Redesigning a minibinder for a Bradyrhizobium response regulator

The target is a response regulator from Bradyrhizobium, shown here by a sequence that may be just one of its domains: MTLSIFLVEDEAVIRMMIADMVESLGHQIAAEAGDIDPALELARSAAFDFAIIDMNLHGLMSFPIADAIAARHIPFIFASGYDSARAADRHQKVLVLQKPFTIDRLQSAIHEAVQAQRN

The starting design is a 76-residue minibinder: ESKKEIIKEFFAEDDELYEKASKDPELRPVLDEIVDLLIILKKSKKPKYLDRKEYREAYYKIWMLLDLFKELAAKQ

Backbone model:
């Protein structure tokens, strides 16, 4: 099934590479953001079926973005660097995909997150 | 020439960091390798599947080099 994916990642090279992986998996990028404020605006208003949210954006936690997406009942995953801060208690059940990740790991994480939301 | 285009596209917001890195004997080789790989990827057709070995290895290597670059730059 083709998903329309919102991608939040502050590093331009990494954002391009994740978007290419998403497209290679047969999904589409609905929107992209590299900073908290544009990401919040899109999280509240843009049309998408799934989201991949970097946990740390320019040194700030992305939990407000995740809150906005969760309030819309849209499934999502976090992407996280090696020594990332812990997910907030309200997001403890959200799957965290450790960077760097392979396209196979991304595929599995998307599948698991979609399945968990529907059950 | 292609190098300058890649730097402008992906590193424009940190011109000062790029200039310092280009003169640093630890950072310069890492930056050069990242740019070389990006040149190759940009000139290729967009792959339909990143499970092809050559693209998977190039993307993973760029990712690891970016992490190394930031780690080395932060130690200054």
């Amino acid at each position: 099934m083709t998903l329309s994916i919102f991608l939040v990642e502050d590093e331009a090279v990494i954002r391009m590479m994740i978007a290419d992986m998403v497209e290679s998996l047969g999904h589409q990028i609905a929107a992209e953001a590299g900073d908290i404020d544009p990401a919040l605006e899109l999280a509240r208003s843009a049309a998408f079926d799934f989201a991949i949210i970097d946990m740390n954006l320019h040194g700030l936690m992305s939990f407000p973005i995740a809150d906005a997406i969760a309030a819309r009942h849209i499934p999502f995953i976090f992407a996280s660097g090696y020594d990332s801060a812990r997910a907030a208690d309200r997001h403890q059940k959200v799957l965290v995909l450790q960077k760097p990740f392979t396209i196979d790991r991304l595929q599995s994480a998307i599948h698991e997150a979609v399945q968990a939301q529907r059950n | 020439e292609s190098k300058k285009e890649i730097i402008k596209e992906f590193f424009a917001e940190d011109d000062e960091l790029y200039e310092k890195a280009s003169k640093d004997p630890e950072l310069r080789p890492v930056l050069d390798e990242i740019v070389d790989l990006l040149i190759i990827l940009k000139k290729s057709k967009k792959p339909k599947y990143l499970d092809r070995k050559e693209y998977r290895e190039a993307y993973y290597k760029i990712w690891m080099l970016l992490d190394l670059f930031k780690e080395l730059a932060a130690k200054q």

All the structures and binding effects that follow are computed, not measured.

Does the binder bind better with Y55R? Its Y55, on helix 4, has no steady contact with the target. Yes, predicted binding is far better. R55 forms a salt bridge with the target's D20, while binder residues I6, I34 and L38 gain hydrophobic contacts and F10 and Y60 lose some. A long, positive side chain probably reaches a charge that tyrosine could not use. This variant becomes the baseline, the best design so far, on which the next is built.

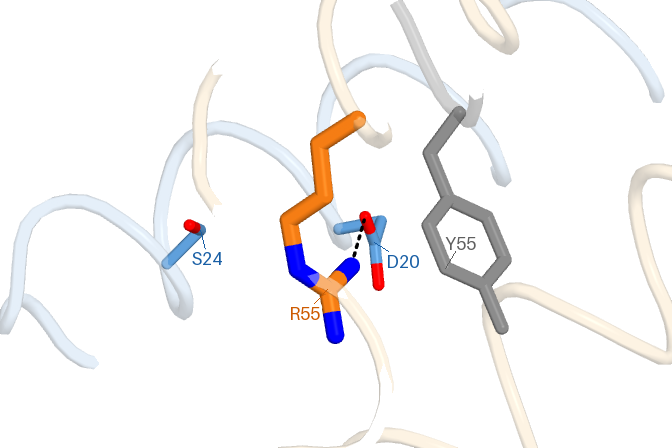
Y55R near the target's D20 and S24, with the old side chain in gray, the new one in orange and target residues in blue. These views use one predicted model apiece and draw its polar contacts as dashes; some don't hold up in repeat predictions, and the text doesn't count them.

Is binding lower or higher after K45R? The binder's K45, on helix 3, makes a salt bridge with the target's E23. Neither; the prediction is essentially the same. R45 pairs with both D20 and E23, but the binder's L38 loses touch with V13 and its L41 with D20, which may cancel the gain. The baseline keeps lysine.

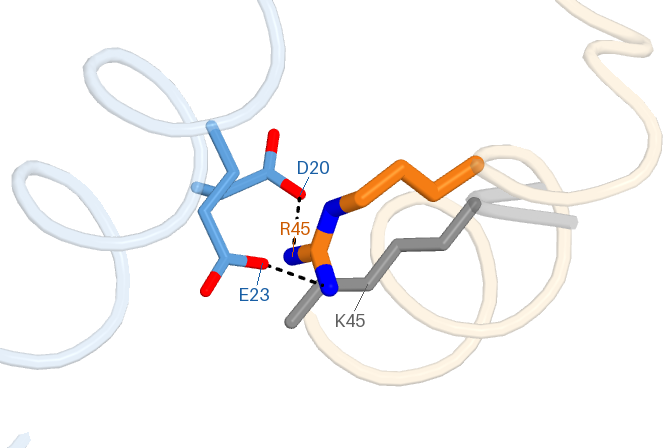
K45R with the target's D20 and E23.

Would passing over F10L mean missing a better binder? F10, on helix 1, rests against the target's V13. No, the variant is predicted to bind about the same, and it is set aside. Leucine reaches A12, V13 and M16, while the binder's L38 loses V13. Either hydrophobic side chain seems to serve.

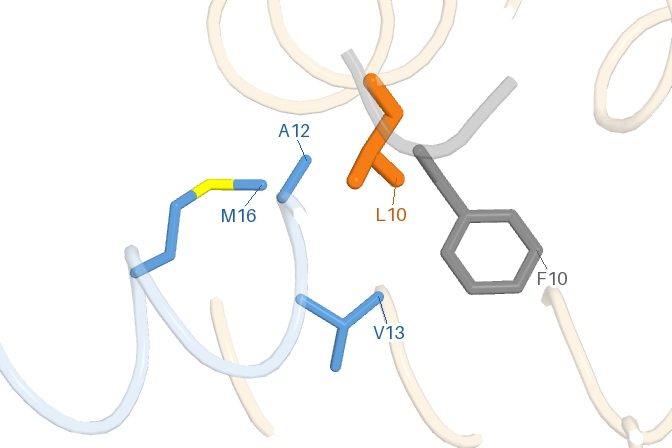
F10L with the target's A12, V13 and M16.

How does a variant with I6Y, K45R, Y59K and I62P compare with the baseline? I6 touches the target's M16, K45 pairs with E23, and I62 meets M17. Y59 lies against M17, D20, M21 and I103 and hydrogen-bonds to D20. The variant is predicted to bind far worse, with no reliable placement on the target. Proline may disrupt helix 4, and lysine is a poor substitute for a ring on a largely hydrophobic patch, but no single substitution can be blamed.

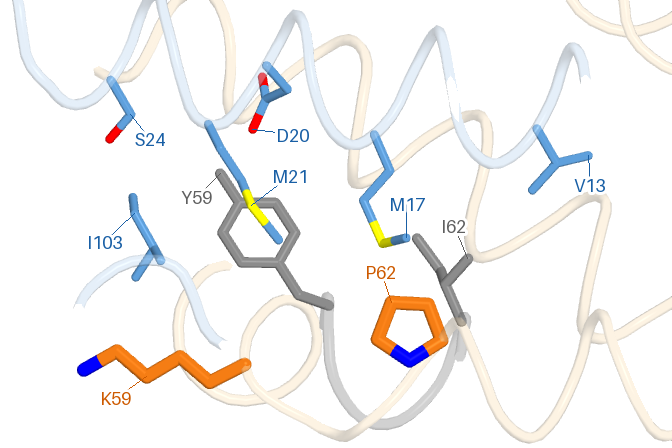
Y59K and I62P laid onto the earlier design's pose, with the target's V13, M17, D20, M21, S24 and I103.

Where does K46E stand relative to the baseline? The binder's K46 sits in a loop and, in this baseline, has no lasting target contact. The variant is level in predicted binding and is not kept. E46 also stays clear of the target, which probably explains why reversing the charge matters so little.

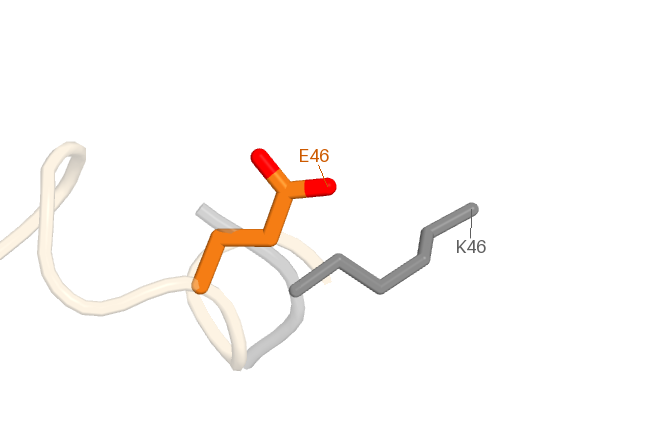
K46E, with no target residue close enough to draw.

Does the binder do better with E9K, Y18A, L38F and R55F together? E9 touches the target's M16, L38 covers V13 and M16, R55 pairs with D20, and Y18 has no steady partner. No, predicted binding is worse. K9 keeps M16, A18 stays free and F38 adds M17, but F55 loses the salt bridge, and the binder's I6, I34 and L41 lose contacts too. Given the gain from Y55R, the missing arginine is a likely cause, though this variant does not isolate it.

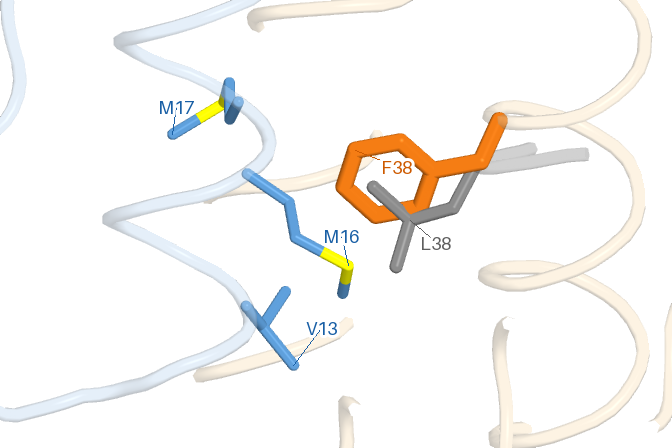
L38F with the target's V13, M16 and M17.

Is binding lower or higher after K75S? K75 lies at the far end of the binder's helix 4, without a target partner. Neither; computed binding is essentially unchanged. Serine makes no contact either, so the position seems to matter little, and the baseline stands.

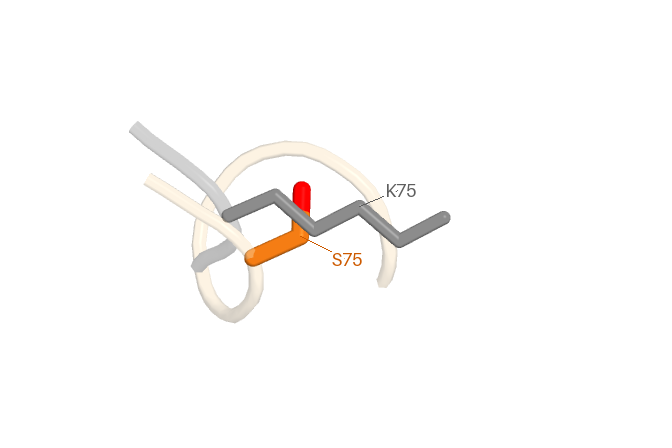
K75S, with no target residue near enough to show.

Would skipping I34T mean missing a better binder? I34, on helix 3, sits against the target's V13. No, predicted binding declines. Threonine only grazes V13, and being smaller and more polar, it probably covers the valine less well.

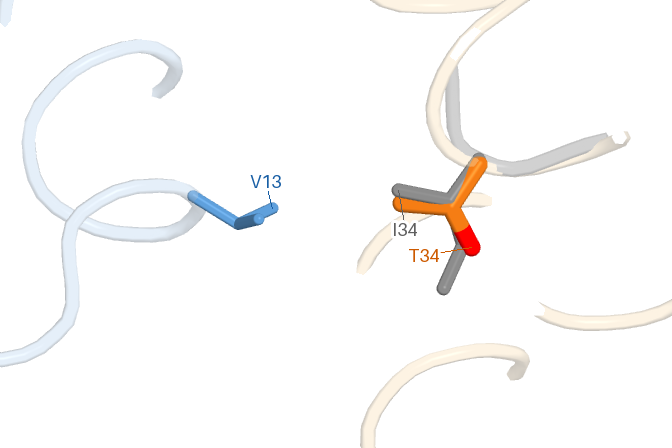
I34T with the target's V13.

How does the binder compare with the baseline after E9D? E9, on helix 1, leans on the target's M16. It is expected to bind comparably, so the substitution is not kept. The shorter aspartate leaves M16 and just brushes A12, suggesting that the old contact contributes little.

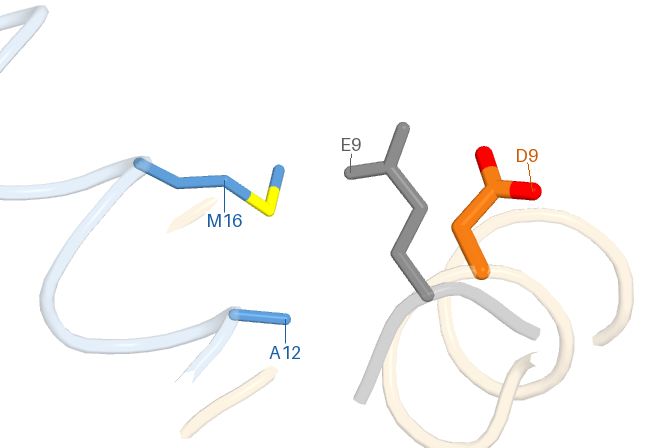
E9D with the target's A12 and M16.

Where does L38N stand? L38, on helix 3, lies over the target's V13 and M16. It falls far behind the baseline in predicted binding. Asparagine still touches both, but a polar amide probably pays to shed its water and gets no hydrogen bond back from these side chains. The binder's R52 also loses its bonds to the target's D104 and Q107. Touching the same residues need not mean suiting them.

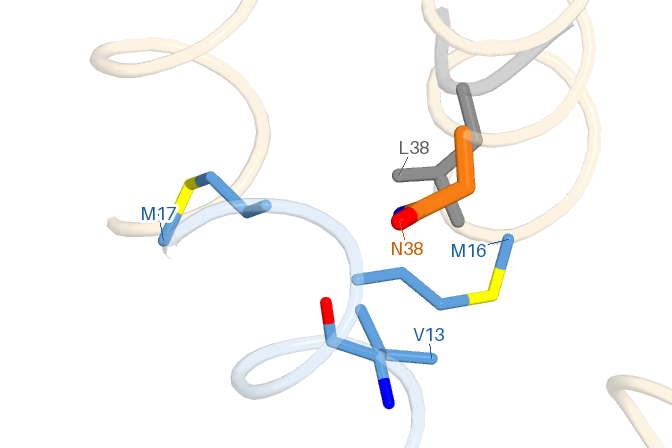
L38N with the target's V13, M16 and M17.

Does the binder bind better with E9R, F10L, K45R and A58K? E9 touches the target's M16, F10 touches V13, K45 pairs with E23, and A58 has no steady contact. Yes, predicted binding improves, and all four enter the baseline. R9 keeps M16, L10 spans A12, V13 and M16, R45 pairs with D20 and E23, and K58 stays free. The binder's E13 also gains a salt bridge with the target's R15, and its R55 a hydrogen bond to S24. F10L and K45R each made little difference alone, so the gain may come from the other two or from the combination. Added positive charge plausibly suits this acidic surface.

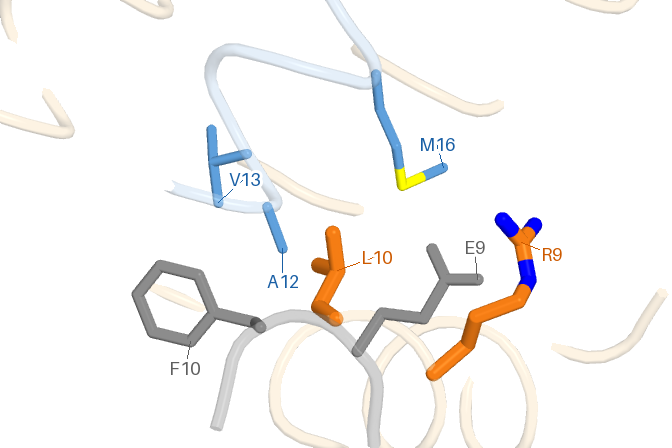
F10L and E9R with the target's A12, V13 and M16.

Is binding lower or higher after D15K, D36E, Y49T and L72I? These binder positions lie on helix 2, helix 3, a loop and helix 4, respectively, and none has a steady target contact. Higher, by prediction, and all four are carried forward. The new side chains make no steady contact either. Elsewhere, R9 gains a salt bridge with the target's E32, R45 reaches S24, and L10 loses V13. The effect is presumably indirect, and the contacts do not show which substitution is responsible.

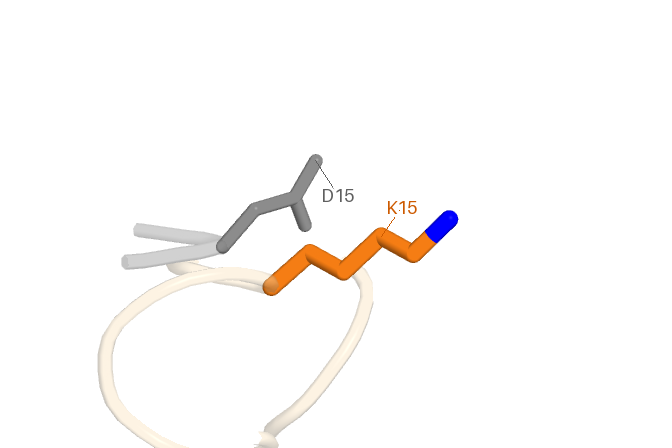
D15K, with no target residue in drawing range.

Would leaving out a variant with I34M, R52E, R55W and K70F mean missing a better binder? I34 touches the target's V13. On helix 4, R52 meets I103 and bonds with D104 and Q107, R55 bonds with D20 and S24, and K70 pairs with E11. No, predicted binding is far worse, and no trustworthy complex emerges. The binder gives up positive partners for D104, D20 and E11 at once, and E52 may repel D104. That could explain the drop, though the individual effects cannot be separated.

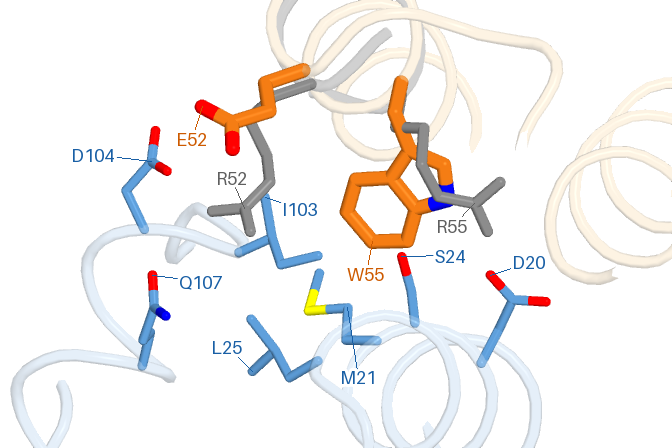
R55W and R52E laid onto the earlier design's pose, with target residues including D20, S24, I103, D104 and Q107.

How does R52F compare with the baseline? R52 has a salt bridge to the target's D104, a hydrogen bond to Q107 and contact with I103. The variant binds comparably in the prediction, and arginine stays. Phenylalanine settles against L25, I103 and D104, so hydrophobic contact apparently makes up for the lost polar bonds.

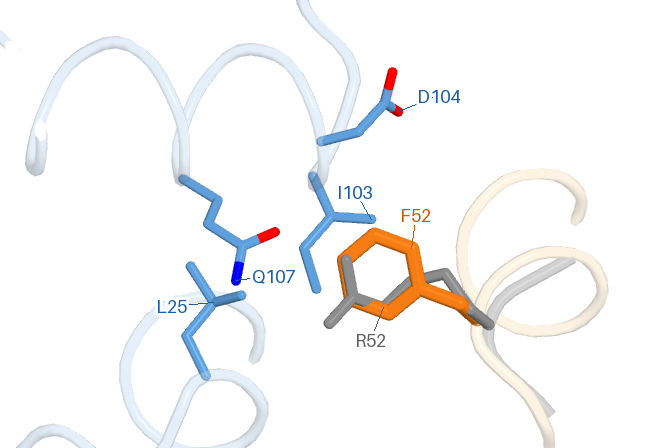
R52F with the target's L25, I103, D104 and Q107.

Where does Y18K stand? Y18, on the binder's helix 2, only skims the target's V13. The variant is predicted to be ahead, and it becomes the baseline. K18 has no steady contact, but the binder's L10 regains V13, and its D14 now touches A12 and hydrogen-bonds to that residue's backbone. Meanwhile R9 loses its hold on M16 and E32, and E13 on A12. The substitution may let the nearby loop settle more favorably against the target.

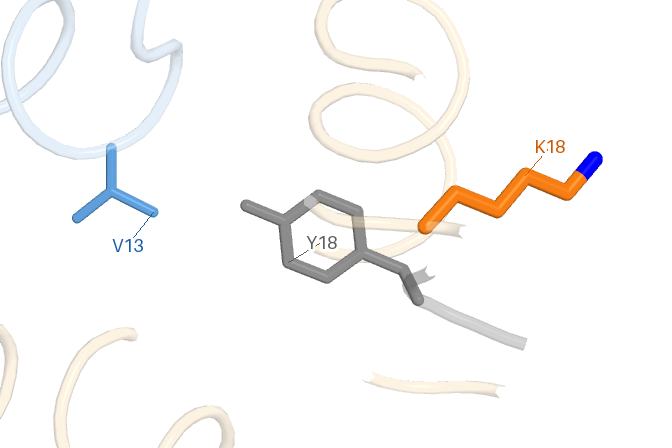
Y18K with the target's V13.

Does the binder bind better with R9F? R9 now makes only glancing contact with the target's M16. No, predicted binding is about the same, and the baseline is unchanged. F9 lies against M16 while the binder's L10 loses it, so one contact seems simply to replace another.

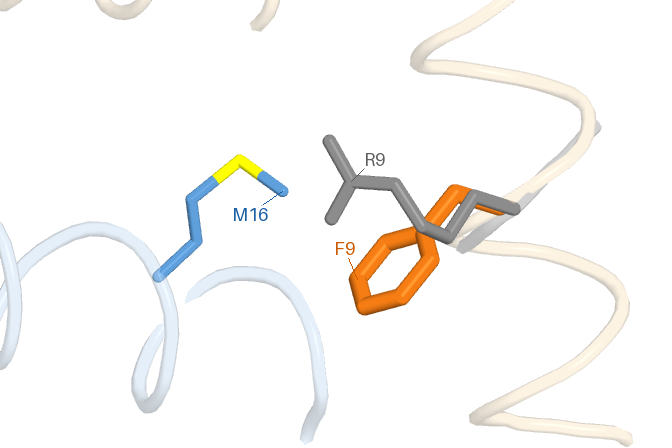
R9F with the target's M16.

Is binding lower or higher after D14W? The binder's D14, in the loop after helix 1, touches the target's A12 and hydrogen-bonds to its backbone. Much lower, by prediction, with no dependable binding arrangement. Tryptophan cannot accept a hydrogen bond as aspartate does, and its bulk probably does not fit so close to the target's backbone.

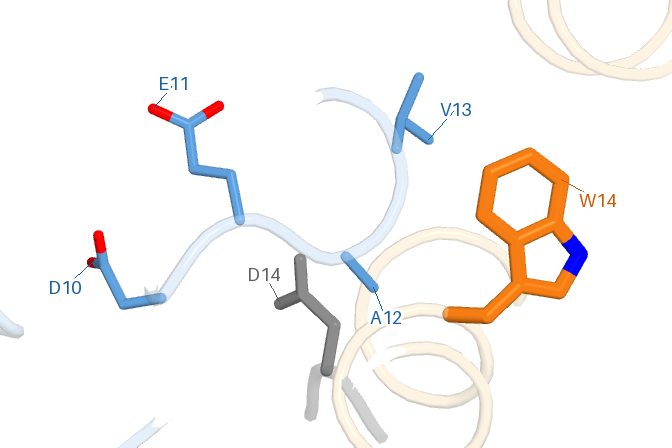
D14W laid onto the earlier design's pose, with the target's D10, E11, A12 and V13.

The best design overall is the Y18K variant, predicted to bind far better than the start, with a confidently modelled interface. It carries E9R, F10L, D15K, Y18K, D36E, K45R, Y49T, Y55R, A58K and L72I: ESKKEIIKRLFAEDKELKEKASKDPELRPVLDEIVELLIILKKSRKPKTLDRKERREKYYKIWMLLDLFKEIAAKQ

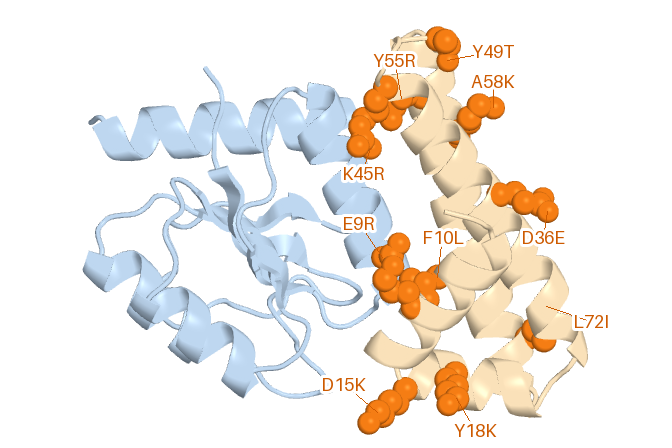
The final complex, with the target in pale blue, the binder in pale orange and side chains that differ from the start as orange spheres.

The predictions favor a binder that covers the target's V13, I14, M16 and M17 with hydrophobic side chains, here I6, L10, L38, I62 and L66. Positions 34 and 38 do better with isoleucine and leucine than with the polar residues tried. The binder's Y59 lies across M17, M21 and I103, and its W63 fits against I14, M17 and the K99 to F101 loop, though neither was substituted alone.

Around that patch, the predictions favor positive side chains facing the target's acids. Arginine at binder position 55, paired with D20, has the clearest support. R45 also meets D20, R52 and R56 meet D104, and K70 meets E11. Acidic binder residues have their places too, with E13 facing R15 and D14 at the backbone of A12. Positions 9, 10, 46, 52 and 75 tolerate the single substitutions tried. The predictions argue against polar residues at 34 and 38 and a bulky ring at 14. Less directly, they also argue against proline within helix 4 and against removing several salt bridges at once.